# Reshaping a nanobody against a bacterial dehydratase

The target is a bacterial protein annotated as a putative pterin-4-alpha-carbinolamine dehydratase. The site on it consists mainly of a helix and the neighboring strands, a surface that mixes glutamates with alanines and leucines.

Target sequence: MADLIPLAQARCVPRKGSDHKLGEARLAELLPQVPGWELSEGGQALLRTFRFKNYYATMAFVNALAWIAHHEDHHPDLGVHYDRAVVRFSTHDVGGLSENDFICAAKTSALTEQLP

The binder is a nanobody, a single antibody domain with three binding loops, CDR1 to CDR3.

Starting sequence: EVQLLESGGGEVQPGGSLRLSCAASGFTIGTATVSWYRQAPGKQREWVSTIASDGDIRYAESVKGRFTISRDNAKNTLYLQMSSLRAEDTAVYYCAKLEFIPDPRLGRLKPHFYWGQGTLVTVKP

Folding the sequences together gives this model.
């Protein structure tokens, strides 16, 4: 979608205070860069369900995502099932969504962009 | 039904100016979040500028200081005033509207973008 620095190549940085909570113009700019992600909890979280053929593929994804979350020091909430992972990003310290949520969502999507 | 119709594209010399228009129907432009995007040949569509429903305005770094987004609520029209045009500004320019489609059973908002058909801007080398 965008030809700027890809979100998946960006790095998360610490975000504190309401000044780092994303406004509507920034959300409009970022949402097309993470297709398939939806807003939940009144716009305070990003959510996407990733589907797989079996538990092995699901857990491979979850483990790769855990590496990303550790590296970026920004962690999702996960619902892990036999054939799917429900991934939720939010930023507690800003009371909603920050750029880190979108950066990590983009990195998460990159793990599974090649599925049939 | 939401419709967006771009106009004002054409050929221009480097350093020149153009004003693009996006006539909106099916919604009130003054209370919507609307954007300009562009797509150069062989490249992915890239974001140019947004004016949000609350009036907040953002620009891509590549156009900041040269482009101005605005809207005329009486004409229900979005504008992009482009100046100091360069060869890398050559692209098809699109108007877009962001809408959130609620799913109240799941408590989710799905982002949806409406797009116009685009207007071609060519900056001669």

Every structure and outcome here is computed, and none comes from a binding experiment. Residues are numbered sequentially along each chain, without an antibody numbering scheme.

In the starting model, the binder's CDR2 lies against one end of the target helix, around Glu24 and Ala25, and its Arg58 forms a salt bridge with target Glu29. CDR3 covers target Ala28, Leu31 and Pro32 farther along the helix, then reaches the strand carrying Glu38 and Leu39. Each variant makes one substitution in the parent, the best design so far, and is compared with it.

## 1. Asparagine in place of Ala52

With asparagine in place of Ala52 in CDR2, computed binding goes down sharply. The alanine's methyl group rests against target Glu24 and Ala25, whereas the variant has no reliable placement on the target. Asparagine is larger and polar, and there is probably too little room for it so close to the helix.

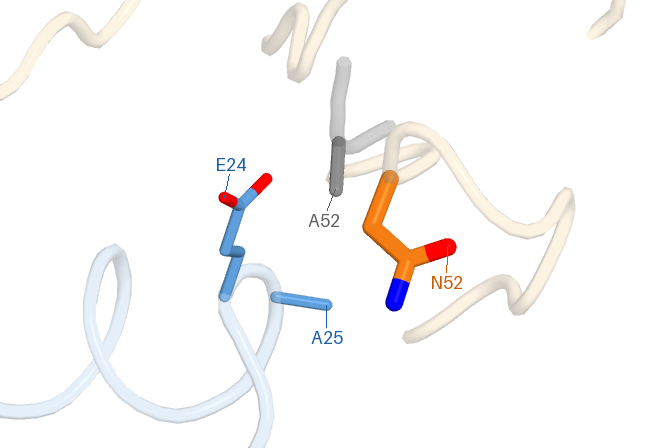
Asparagine (new, orange) in place of binder Ala52 (old, gray), with target Glu24 and Ala25 in blue. Only one of the repeated predictions is pictured each time, with dashes for its possible hydrogen bonds; the text follows the consensus of the predictions, so the two can differ.

## 2. Arginine in place of Leu109

Arginine in place of Leu109 in CDR3 is predicted to weaken binding. Both residues make the same backbone-to-backbone hydrogen bond with target Leu39, so that contact does not explain the loss. A charged side chain may simply be a poorer neighbor for the target's leucine.

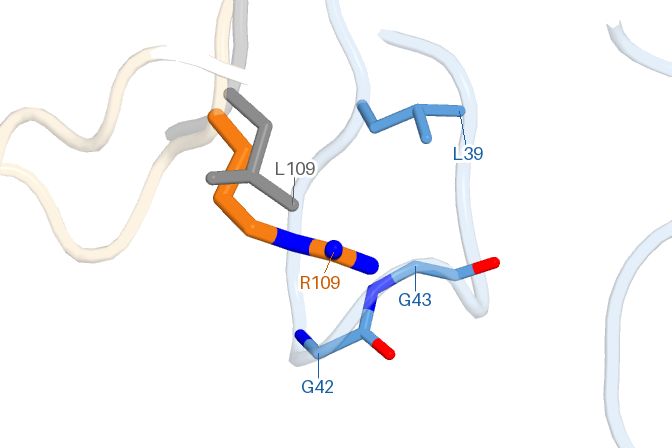
Arginine in place of binder Leu109, beside target Leu39, Gly42 and Gly43.

## 3. Tyrosine in place of Thr33

The variant with tyrosine in place of Thr33 in CDR1 ranks far worse. Threonine hydrogen-bonds to target Glu24, but with tyrosine the model cannot settle on a convincing complex. Both carry a hydroxyl, yet tyrosine holds it at the far end of a rigid ring, which likely overshoots the glutamate and crowds the helix.

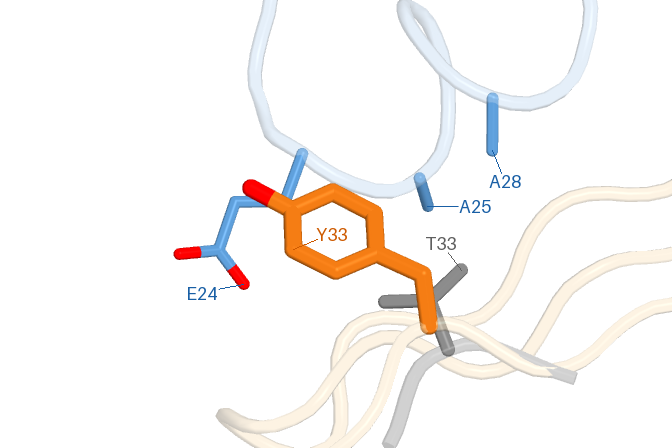
Tyrosine in place of binder Thr33, with target Glu24, Ala25 and Ala28.

## 4. Valine in place of Ala52

Valine in place of Ala52 is predicted to be highly damaging. Alanine's fit against target Glu24 and Ala25 gives way to an uncertain binding arrangement. Since valine is nonpolar, size looks like a better explanation than polarity for both this result and the one with asparagine.

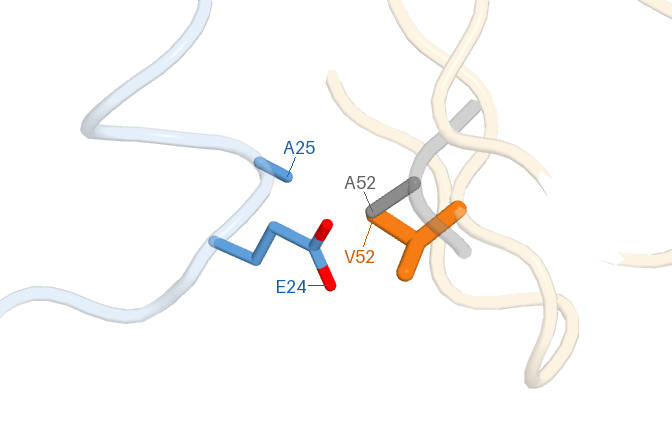
Valine in place of binder Ala52, next to target Glu24 and Ala25.

## 5. Arginine in place of Leu98

Arginine in place of Leu98 makes the nanobody much less likely to bind, by the model. This CDR3 leucine sits on target Ala28, and the variant yields no trustworthy complex. An alanine side chain offers nothing to a positive charge, so arginine would presumably shed water without gaining a good partner.

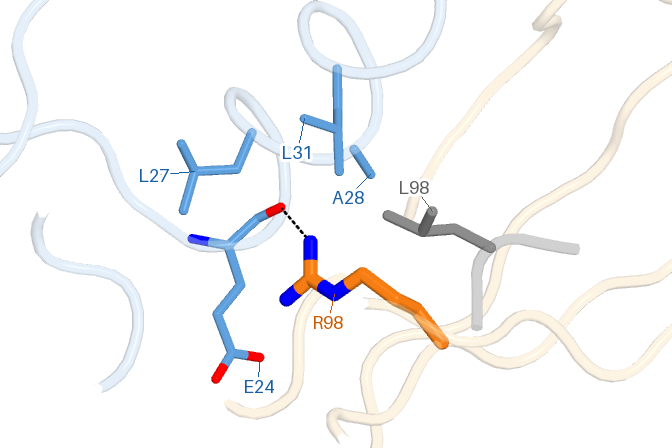
Arginine in place of binder Leu98, with target Glu24, Leu27, Ala28 and Leu31.

## 6. Leucine in place of Phe100

With leucine in place of Phe100 in CDR3, computed binding goes up. Phenylalanine touches target Leu31 and Leu39, where helix meets strand, while leucine keeps only the contact with Leu39. A smaller side chain that is still hydrophobic may settle more comfortably there, although the contacts alone do not show why. This variant becomes the parent.

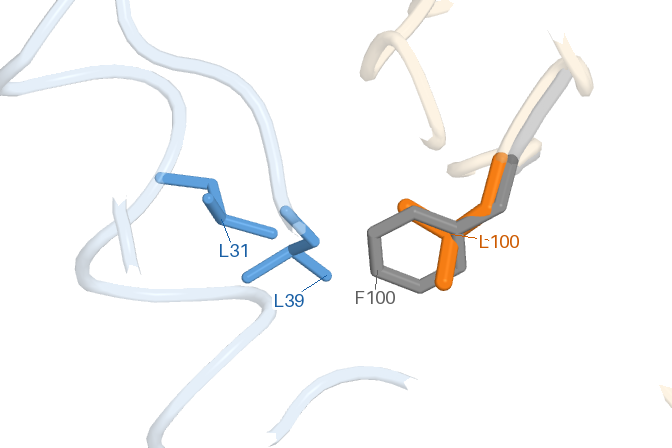
Leucine in place of binder Phe100, beside target Leu31 and Leu39.

## 7. Lysine in place of Leu98

Lysine in place of Leu98 ranks far worse than the new parent. Where leucine covers target Ala28, lysine leaves the model unsure how the proteins meet. It echoes arginine, suggesting that this nonpolar part of the helix is a poor home for a long, charged side chain.

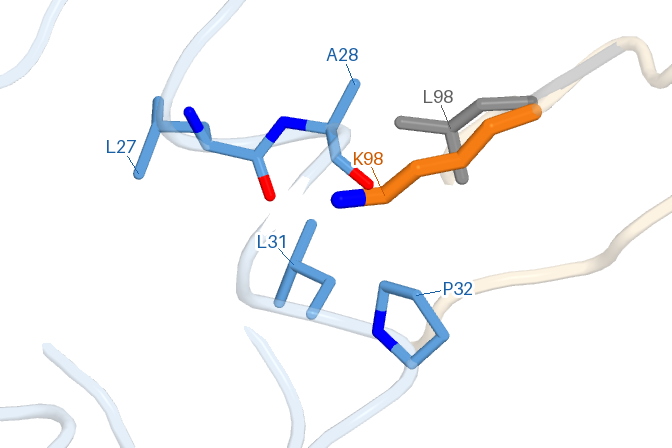
Lysine in place of binder Leu98, overlaid on the parent's pose, with target Leu27, Ala28, Leu31 and Pro32.

## 8. Glutamate in place of Asp56

Glutamate in place of Asp56 in CDR2 is predicted to strengthen binding. It keeps aspartate's contact with target Ala25 and adds hydrogen bonds to the backbone of target Glu24 and Ala25. The first turn of a helix exposes backbone NH groups that suit a carboxylate, and glutamate's extra methylene plausibly brings them within reach. Glu56 joins Leu100 in the parent.

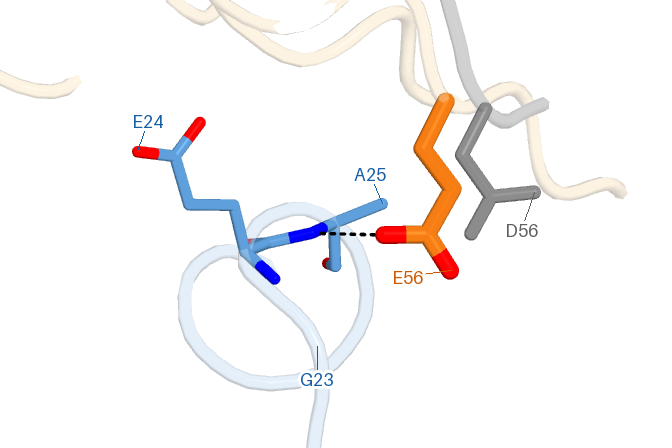
Glutamate in place of binder Asp56, with target Gly23, Glu24 and Ala25.

## 9. Leucine in place of Asp54

Computed binding goes down steeply with leucine in place of Asp54. This CDR2 aspartate lies near target Glu24, so removing its charge might seem helpful, yet the variant cannot be positioned with any certainty. Aspartate may help shape the loop's turn, or a greasy side chain may be ill suited to the edge of a glutamate.

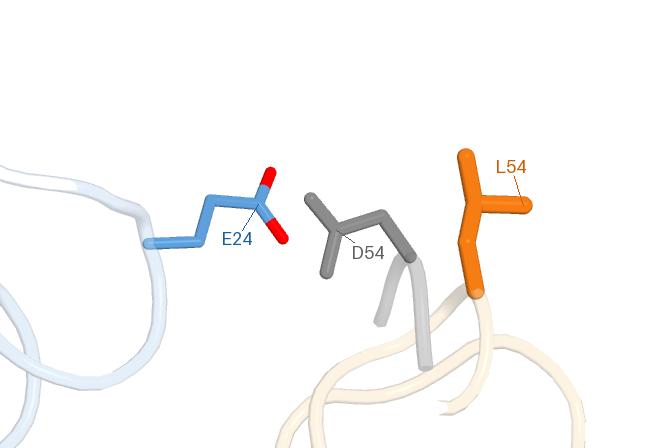
Leucine in place of binder Asp54, overlaid on the parent's pose, near target Glu24.

## 10. Glycine in place of Lys110

Glycine in place of Lys110 in CDR3 ranks worse. Lysine lies against target Glu38, while glycine makes no lasting contact, and the binder shifts. Its Thr33 now leans on target Glu24, and its framework Tyr37 touches target Pro32 and hydrogen-bonds to the backbone of target Ala28.

In exchange, binder Ala52 and Asp54 draw away from target Glu24, and binder Glu56 loses its hydrogen bond to target Ala25. The lysine may therefore help hold the whole interface in register.

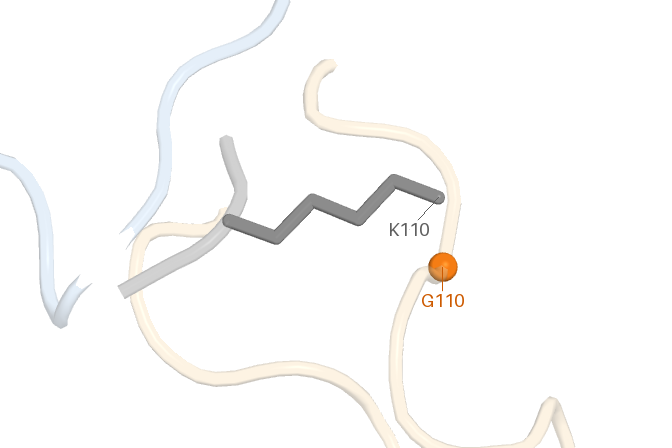
Glycine in place of binder Lys110, with the parent overlaid on the new pose and no target residue near enough to show.

## 11. Asparagine in place of Asp103

Asparagine in place of Asp103 makes the nanobody more likely to bind, by the model. Neither residue has a persistent contact with the target from this CDR3 position, so the contacts leave the gain unexplained. One possibility is that shedding a negative charge helps near a glutamate-rich site. The parent now carries Glu56, Leu100 and Asn103.

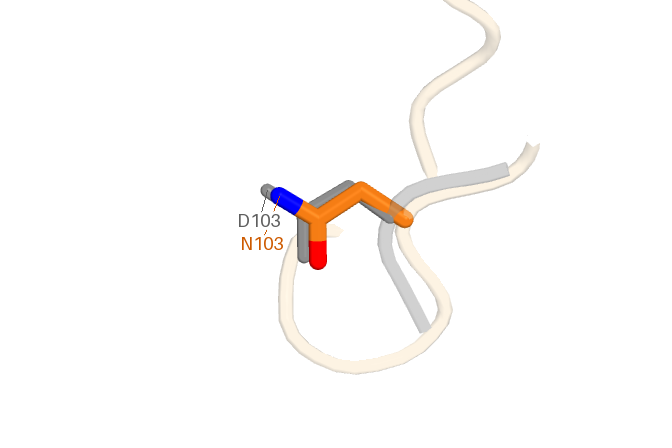
Asparagine in place of binder Asp103, with no target residue near enough to show.

## 12. Methionine in place of Ala52

Methionine in place of Ala52 is predicted to weaken binding greatly. Alanine tucks against target Glu24 and Ala25, but no dependable arrangement emerges with methionine. Even a flexible, unbranched side chain fares badly, which adds to the case that space is the constraint.

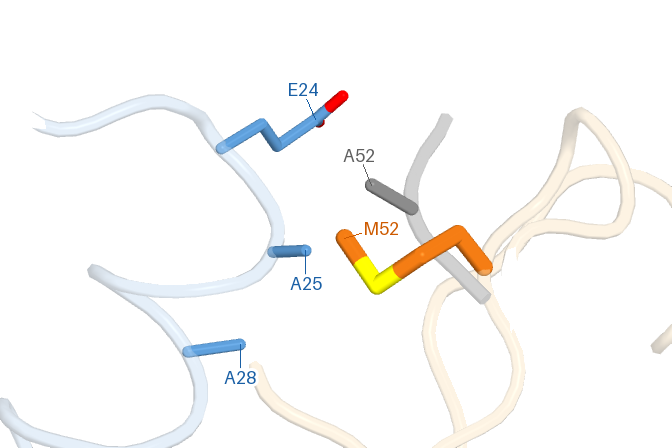
Methionine in place of binder Ala52, with target Glu24, Ala25 and Ala28.

## 13. Tyrosine in place of Ser53

Tyrosine in place of Ser53 in CDR2 is predicted to be tolerated, ranking about level with the parent. Like serine, it hydrogen-bonds to target Glu24, and it also rests against that residue. Meanwhile binder Glu56 picks up a contact with target Gly23, and binder Asp54 no longer holds its charge near target Glu24. This position seems roomier than its neighbor at 52, but the added contact brings no clear benefit, and Ser53 stays.

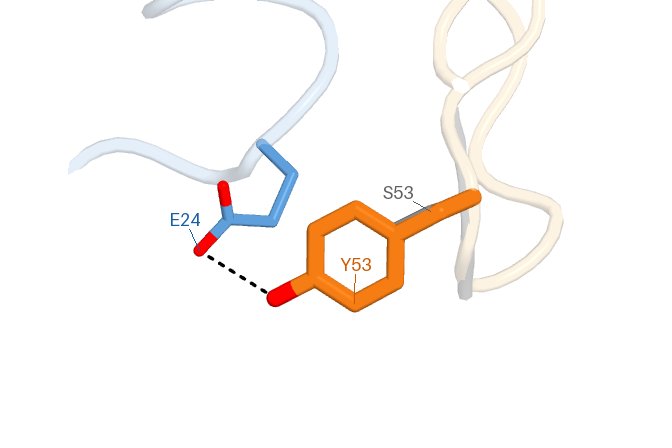
Tyrosine in place of binder Ser53, beside target Glu24.

## 14. Asparagine in place of Asp54

With asparagine in place of Asp54, computed binding is essentially unchanged. Asparagine still touches target Glu24 but removes the pairing of like charges, and binder Glu56 gains a contact with target Gly23. The repulsion apparently costs little. Nor does the charge seem necessary, so leucine's large loss more likely reflects shape or polarity. The parent keeps Asp54.

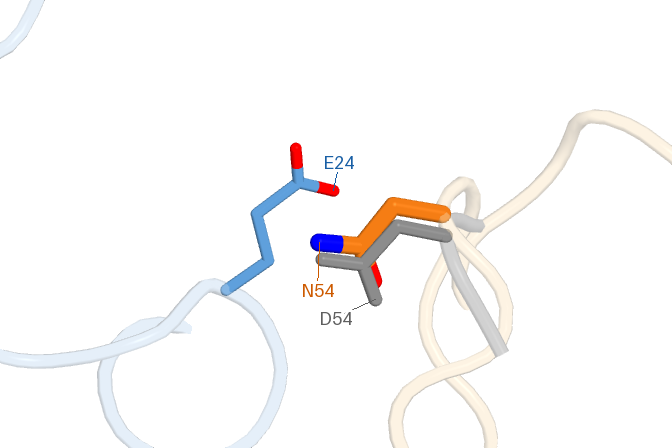
Asparagine in place of binder Asp54, beside target Glu24.

## 15. Glycine in place of Arg108

Glycine in place of Arg108 in CDR3 is predicted to be damaging. In the current parent, arginine lies across target Glu38 and Leu47 and forms a salt bridge with the glutamate. Glycine only grazes target Glu38 and Leu39, and binder Leu109 loses its packing against Leu39. Binder Asn103 now touches and hydrogen-bonds to target Glu38, but this seemingly cannot make up for arginine's reach and charge.

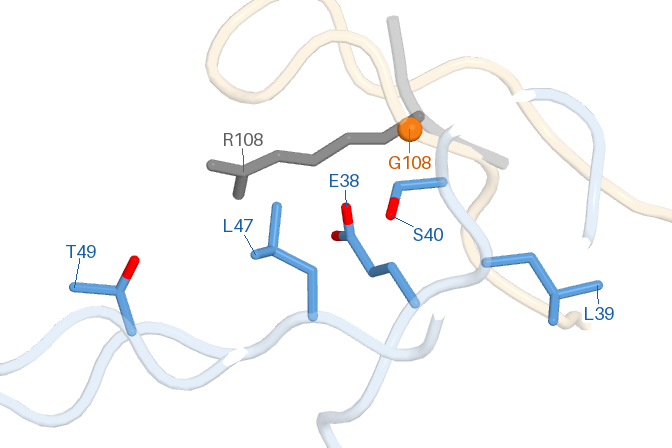
Glycine in place of binder Arg108, with target Glu38, Leu39, Ser40, Leu47 and Thr49.

## 16. Aspartate in place of Glu56

Aspartate in place of Glu56, a return to the starting residue, ranks about the same as the parent. The contact with target Ala25 survives, while the hydrogen bonds to the backbone of target Glu24 and Ala25 disappear. This tempers the lesson of variant 8: those bonds may matter less with binder Asn103 present, or their contribution may be modest in any case. Glu56 is retained.

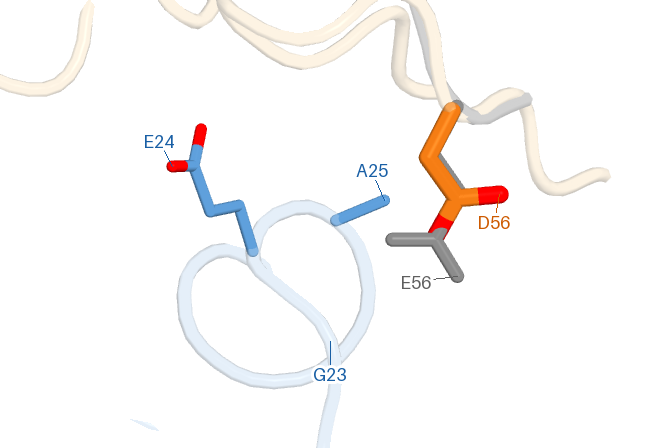
Aspartate in place of binder Glu56, with target Gly23, Glu24 and Ala25.

## 17. Tryptophan in place of Glu56

The variant with tryptophan in place of Glu56 is far less likely to bind, by the model. Tryptophan loses the backbone hydrogen bonds and merely brushes target Ala25. Binder Thr33 gains a hydrogen bond to target Glu24 and binder Leu98 reaches target Leu31, without offsetting the loss. Because aspartate gives up the same backbone bonds harmlessly, the likelier culprits are the ring's bulk or the missing negative charge.

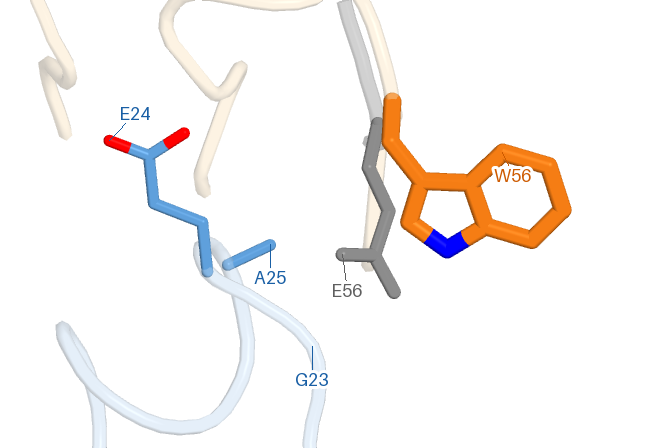
Tryptophan in place of binder Glu56, with target Gly23, Glu24 and Ala25.

## 18. Arginine in place of Lys110

Arginine in place of Lys110 leaves computed binding about where it is. Either side chain lies against target Glu38. Taken with the glycine result, this suggests that a long, positively charged residue suits the position, whichever tip it carries. The parent keeps Lys110.

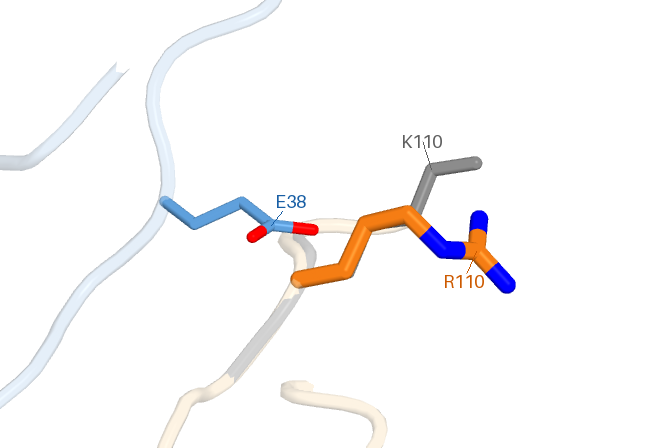
Arginine in place of binder Lys110, beside target Glu38.

## What this target wants from a binder

The best design is variant 11, with glutamate in place of Asp56, leucine in place of Phe100 and asparagine in place of Asp103. It ranks far better than the starting nanobody, and its interface is predicted with confidence.

Final sequence: EVQLLESGGGEVQPGGSLRLSCAASGFTIGTATVSWYRQAPGKQREWVSTIASDGEIRYAESVKGRFTISRDNAKNTLYLQMSSLRAEDTAVYYCAKLELIPNPRLGRLKPHFYWGQGTLVTVKP

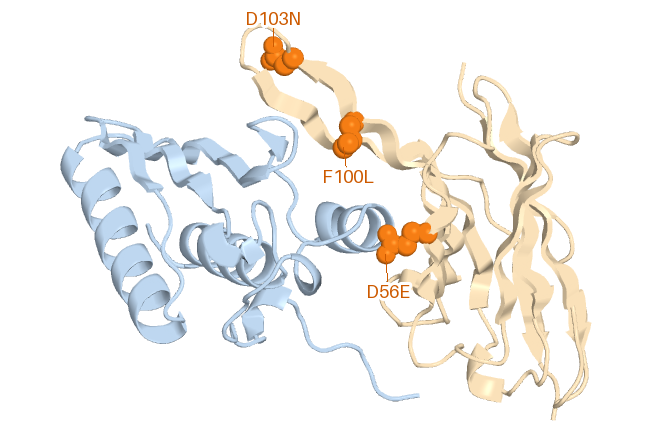
The final complex, with the target in pale blue, the binder in pale orange and the substituted side chains Glu56, Leu100 and Asn103 as orange spheres.

At the start of the target helix, the predictions favor a close fit from CDR2. Binder position 52 does best with little alanine against target Glu24 and Ala25. Position 53 accepts serine or tyrosine as a hydrogen-bond partner, 54 a compact polar residue, and 56 an acidic one, with glutamate's edge over aspartate uncertain.

Along the rest of the helix and onto the strand, they favor leucines at binder positions 98, 100 and 109, facing target Ala28 and Leu39, with a backbone hydrogen bond from 109 to the latter. Long, positive side chains at binder positions 108 and 110 suit target Glu38, and neutral asparagine is preferred to aspartate at 103. The binder's Trp47, Thr50, Arg58, Pro111 and Phe113 also line the interface, though no variant tests them.

The changes to avoid, by the model, are added bulk at binder position 52, a large ring at 33 or 56, leucine at 54, positive charge at 98 or 109, and glycine at 108 or 110. All the predicted gains come from modest adjustments of size or charge.